# Editing a nanobody against a UPF0102 protein

The target is the UPF0102 protein SAMN02745691_00012 from Eubacteriales, or possibly one domain of it. The site spans a helix, the loop that follows it and neighbouring strands.

Target sequence: MNKRQTGAQFEKITAEFLMEQGYTILEMNYRCRTGEIDIVAKEDGYICFVEVKYRNGTDYGFPAEAIGGRKRLTIFNTARHFLLTHGYQDETPARFDAVLILGKELELIRNAYGGFQG

Starting nanobody: QVQLVESGGGLVQPGGSLRLSCAASGSISSFSAMGWYRQAPGKQRELVAHILDDGSTNYADSVKGRFTISRDNAKNTVYLQMNSLKPEDTAVYYCNEESMYIDLPEFRVKTEYNSWGQGTQVTVSS

In silico complex, binder last:
């Protein structure tokens, strides 16, 4: 009988992958009333808010295509909550990243929401 | 536009307690923090505590365990309960509303200080 990977297994694999990419994990599964962020990490001086998307096969889009406007607002507001409750200062480097999981392969996308500039 | 009015300051002996109040008139922005800053003579204004609309809090290390921030949404009022006061706590205390966001084009946190109160003096002295 084949076992499915659990959410905990995905979290561990993603955290290990990010650490291999030079990230330091600050918090897993950050939650507040507005939503949740899968991973909060630090890399290259940035505070990184990381979303993890799992794809089963080729009929799913990439994380940027799969994340709608409401989901992005939720992520932005949850990141704002983290920053305020952890005392981060003005001008702190910060960005949004994504990890796409396709089968056994992981892809890191730095600045996953850059295309939503005004 | 919100107006903020502080009250509850005064003169107290070391080890004493005070409760500051900050009454807001007008709308508080969603996802903003309400909070207290203080400024001692000759020093820069520093964060004391924040509280968000869901009750989440953040405290400066120097006041943890002694100060408690709370809010009463029905009265549109934020409180700072200050216990075990020390001479080092002497300052003008300011209530504020602030918000943060990540500026996507510049990849950095931006803080907007939306409103400040007039300040209330707290003096801890024998």

Every structure here, and every gain, loss or tie, is computed rather than measured. Each variant is made from the incumbent, the best design so far, and compared with it. Numbering runs sequentially along each chain, not by an antibody scheme.

## CDR1 and CDR2 along the helix

What does T57A do? The binder's Thr57, in CDR2, only grazes target Thr85.

Prediction: The variant ranks about the same, and the incumbent stays. Ala57 is just as peripheral, which suggests that threonine's hydroxyl and methyl groups add little here.

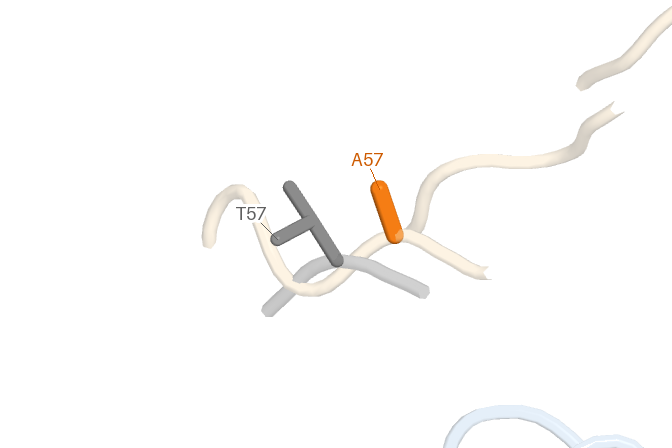
T57A, with the old side chain gray and the new one orange; target residues, otherwise blue, are too distant to be drawn. In every panel, a dashed line is a polar contact in that particular model; the text follows the consensus of the predictions, so the two can differ.

How does F31L fare in CDR1? The binder's Phe31 rests against target Thr34 and Asn77.

Prediction: Computed binding goes up, and F31L is carried forward. Leu31 keeps target Asn77 and trades Thr34 for Arg80. A smaller, branched side chain may fit better along the helix, where arginine's carbon stem offers a nonpolar surface.

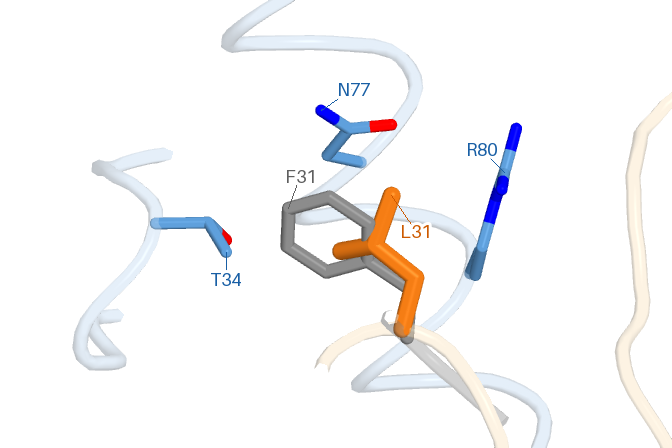
F31L with target Thr34, Asn77 and Arg80.

What happens with A33L? The binder's Ala33 sets its methyl group against target Leu84.

Prediction: This variant ranks far worse, so alanine stays. Leu33 still meets target Leu84, but binder Leu31 loses target Asn77 and binder Asn58 loses target Thr85. The extra bulk probably pushes neighbouring contacts apart.

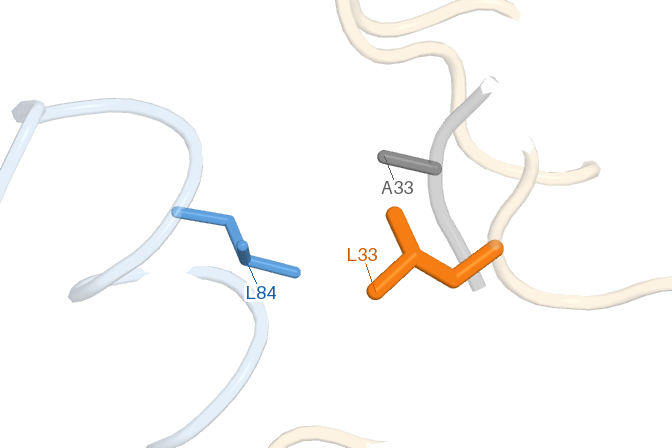
A33L with target Leu84.

## Around the end of the helix

What is the effect of M100Y in CDR3? The binder's Met100 lies against target Leu83 and Leu84, and its backbone hydrogen-bonds to target Arg80.

Prediction: The variant is predicted to bind far worse and is dropped. It yields no reliable pose, so its contacts cannot explain the result. A rigid ring may simply not fit where flexible methionine does.

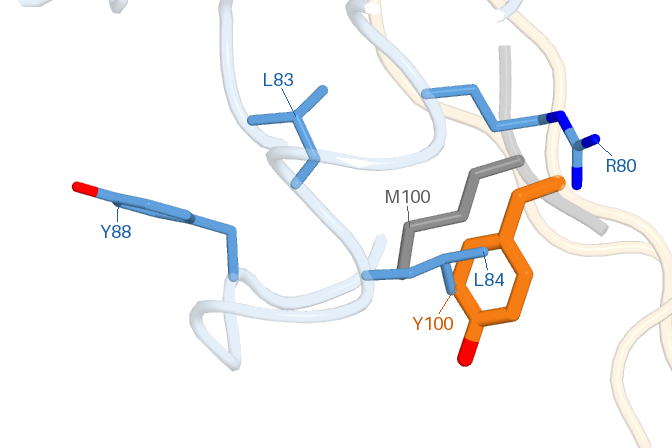
M100Y with target Arg80, Leu83, Leu84 and Tyr88.

What about N58Y in CDR2? The binder's Asn58 touches target Thr85.

Prediction: It ranks better and becomes the incumbent. Tyr58 covers target Thr85, His86 and Gly87, where the helix turns into a loop. The broad ring likely buries surface that the shorter asparagine leaves open.

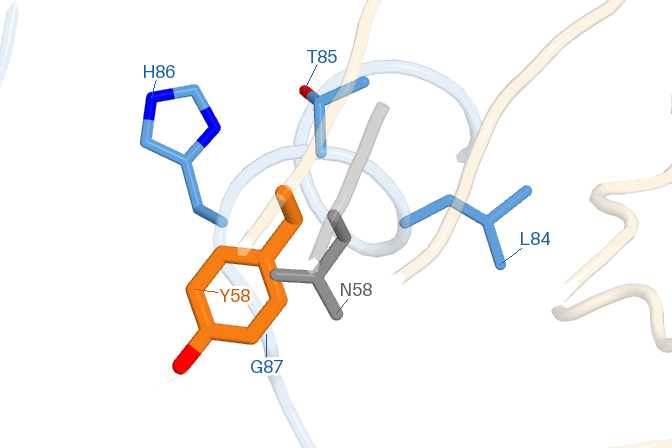
N58Y with target Leu84, Thr85, His86 and Gly87.

## CDR3 along the loop and strand

How does V109L compare? The binder's Val109 sits against target Leu83 and Thr92 and forms backbone-to-backbone hydrogen bonds with target Glu91 and Thr92.

Prediction: Computed binding goes down sharply, and valine is retained. Leu109 keeps those contacts and adds target Tyr88, but binder His50 loses its hydrogen bond to the backbone of target Leu84, and binder Asp53 its salt bridge to target Arg33. The longer side chain may disturb how the nanobody seats.

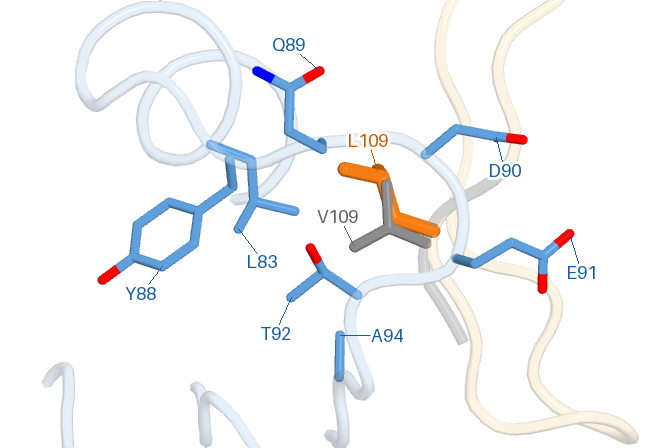
V109L with target Leu83, Tyr88, Glu91 and Thr92.

What does F107N change? The binder's Phe107 leans on target Tyr46 and Asn111, while its backbone pairs with that of target Ala94.

Prediction: The variant is predicted to bind better, and F107N joins the incumbent. Asn107 preserves the backbone pairing, lies against target Arg95 and hydrogen-bonds to target Asn111. Binder Leu104 also reaches target Tyr113. A small amide seems to suit these polar neighbours better than a phenyl ring does.

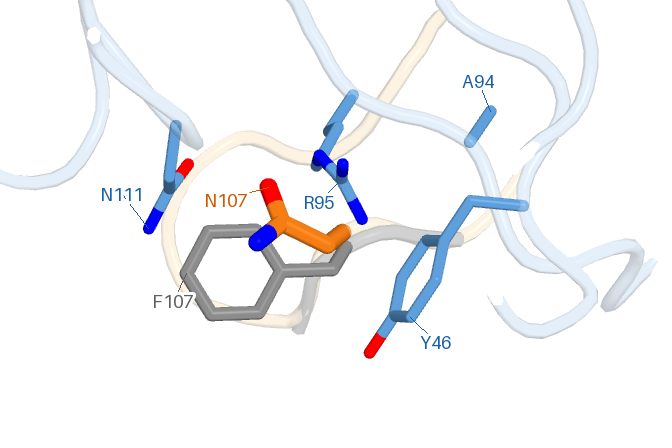
F107N with target Tyr46, Ala94, Arg95 and Asn111.

What does V109L do with Asn107 in the binder? Val109 still touches target Leu83 and Thr92 and pairs with the backbone of target Glu91 and Thr92.

Prediction: It ranks worse, so valine stays. Leu109 again keeps these contacts and adds target Tyr88, while binder Leu31 loses target Arg80. Setbacks in both backgrounds suggest that this space is sized for valine.

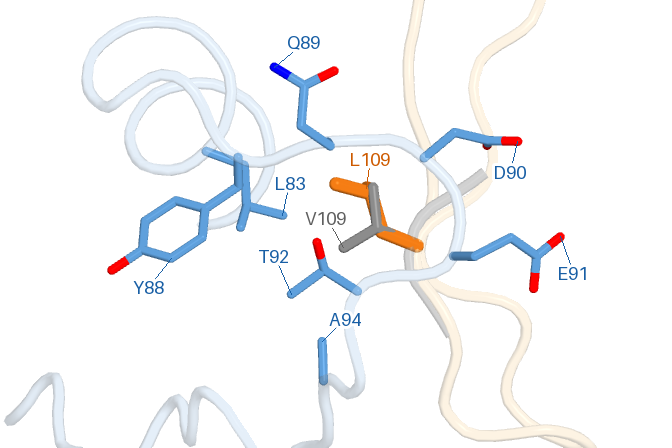
V109L in the Asn107 background, with target Leu83, Tyr88, Glu91 and Thr92.

## The CDR2 face

What follows from the reversal Y58N? The binder's Tyr58 spans target Thr85, His86 and Gly87.

Prediction: Computed binding goes down, and the incumbent keeps tyrosine. Asn58 touches target Thr85 and His86 but misses Gly87. Binder Leu31 also loses target Arg80, and binder His50 its bond to target Leu84, so the ring may help steady the wider interface.

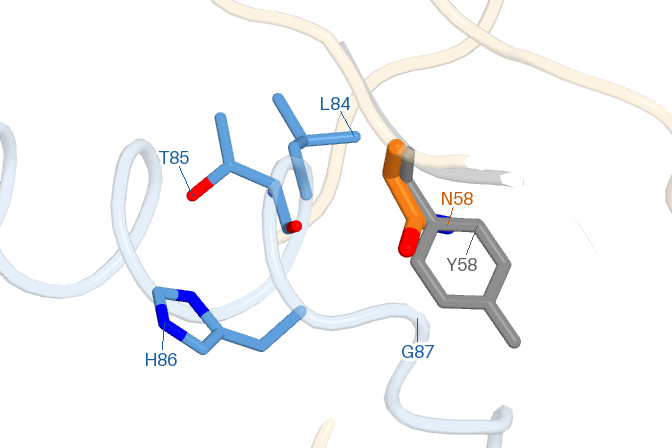
Y58N with target Leu84, Thr85, His86 and Gly87.

Where does D53L rank? The binder's Asp53 forms a salt bridge with target Arg33.

Prediction: It ranks about level with the incumbent and is not adopted. Leu53 makes no lasting contact with the target. The bridge apparently contributes little, perhaps because pairing the charges barely repays the cost of taking water away from them.

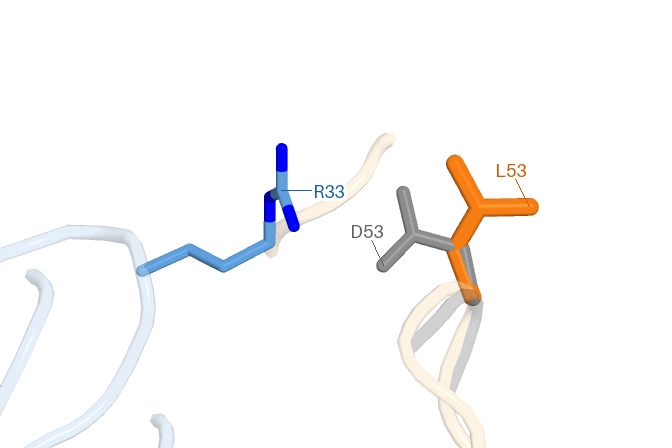
D53L with target Arg33.

How does the interface respond to L52N? The binder's Leu52 nestles among target His81, Leu84 and Thr85.

Prediction: Computed binding goes down steeply, and leucine remains. Asn52 touches target His81 and hydrogen-bonds to Thr85, but no longer meets Leu84, and binder His50 loses its bond to that same residue. The new polar bond seems a poor substitute for hydrophobic packing.

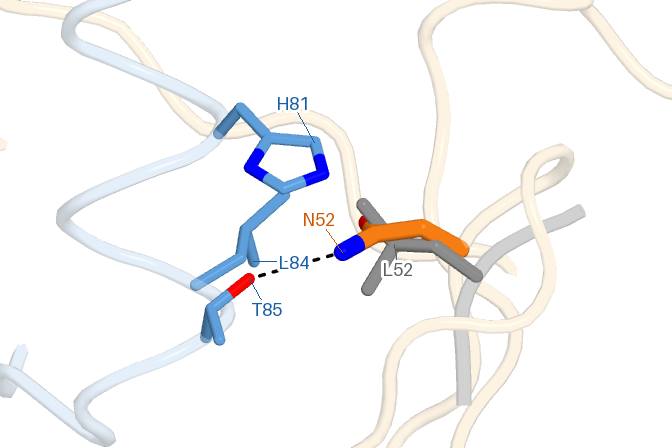
L52N with target His81, Leu84 and Thr85.

What comes of T57S? The binder's Thr57 lies at the fringe of target Thr85.

Prediction: The ranking hardly moves, and the incumbent stands. Ser57 likewise only brushes the target. Binder Leu31 loses target Arg80 and binder Leu52 loses target Thr85, which suggests that neither contact is decisive.

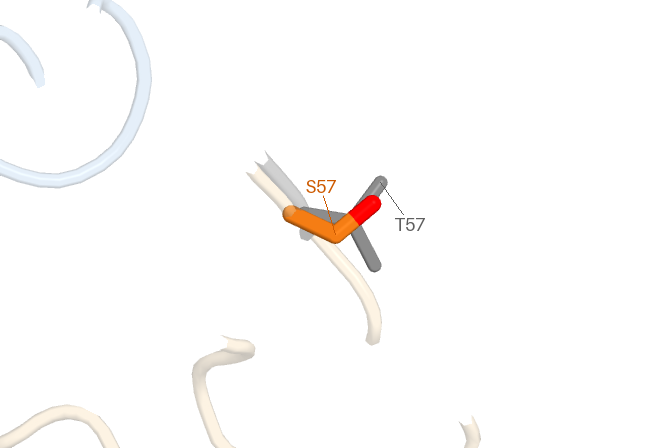
T57S, with no target residue near enough to be drawn.

## CDR3 and CDR2 beside the helix

How does M100F do? The binder's Met100 contacts target Leu83 and Leu84, with a backbone hydrogen bond to target Arg80.

Prediction: This variant is predicted to bind worse, so methionine stays. Phe100 meets both leucines but loses the hydrogen bond. A stiff ring may displace the backbone, a reading that also fits the tyrosine result.

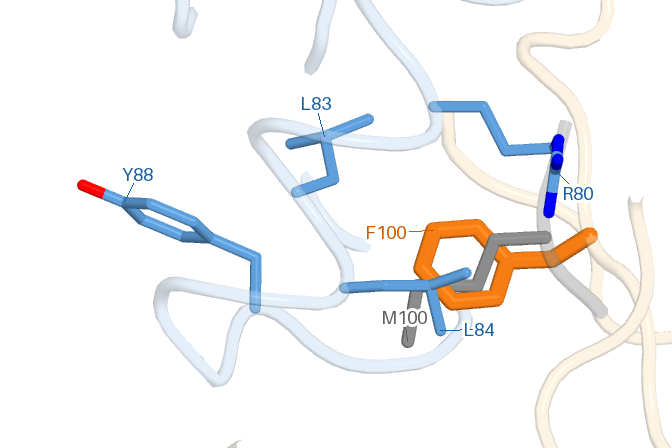
M100F with target Arg80, Leu83, Leu84 and Tyr88.

What about T57Q? The binder's Thr57, with its glancing contact to target Thr85, becomes a longer amide.

Prediction: Computed binding is essentially unchanged, and threonine is kept. Gln57 still only skims target Thr85, so this position probably lies outside the working interface.

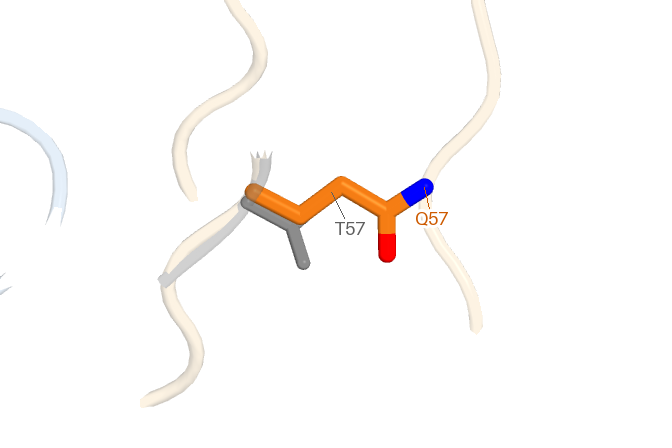
T57Q, with no target residue within drawing range.

What does D53E do? The binder's Asp53 pairs its charge with target Arg33, and glutamate is one carbon longer.

Prediction: The two designs rank about equally, leaving the incumbent in place. Glu53 keeps the salt bridge, while binder His50 loses its bond to target Leu84 and binder Leu104 loses target Tyr113. Together with D53L, this points to a tolerant position.

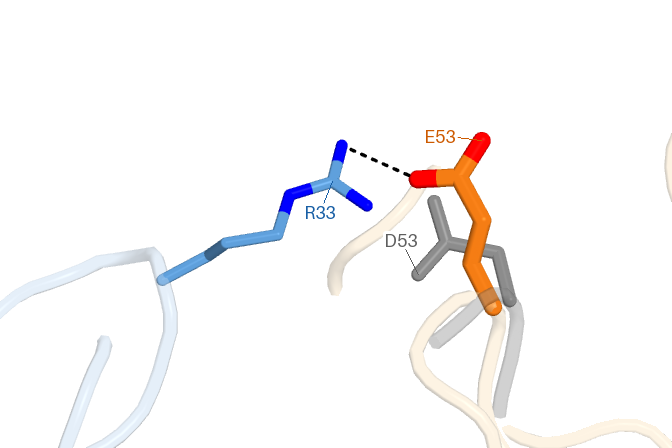
D53E with target Arg33.

## The whole interface

The best design carries F31L, N58Y and F107N. It ranks far better than the start, and its interface is predicted with confidence.

Final nanobody: QVQLVESGGGLVQPGGSLRLSCAASGSISSLSAMGWYRQAPGKQRELVAHILDDGSTYYADSVKGRFTISRDNAKNTVYLQMNSLKPEDTAVYYCNEESMYIDLPENRVKTEYNSWGQGTQVTVSS

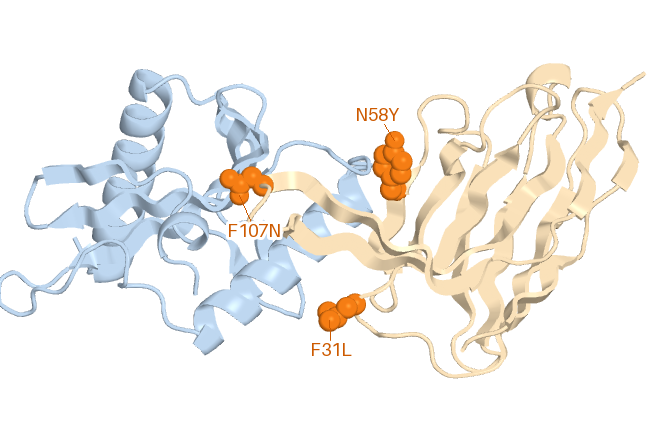
The final complex, with the target pale blue, the binder pale orange and the side chains that differ from the start as orange spheres.

Along the target's helix, the predictions favor nonpolar side chains of closely matched size: binder Leu31 by target Asn77 and Arg80, and binder Ala33, Leu52 and flexible Met100 around target Leu84. At the helix end, they favor the broad ring of binder Tyr58.

In CDR3, they favor a small polar Asn107 and a compact Val109, both pairing with the target's backbone. Binder Ile102 and Leu104 cover a hydrophobic patch around target Phe96, and binder Lys110 forms a salt bridge with target Glu91, though no variant tests these. Binder positions 53 and 57 tolerate the edits tried.

The predictions argue against extra bulk at binder positions 33 and 109, an aromatic ring at 100, and asparagine in place of Leu52 or Tyr58.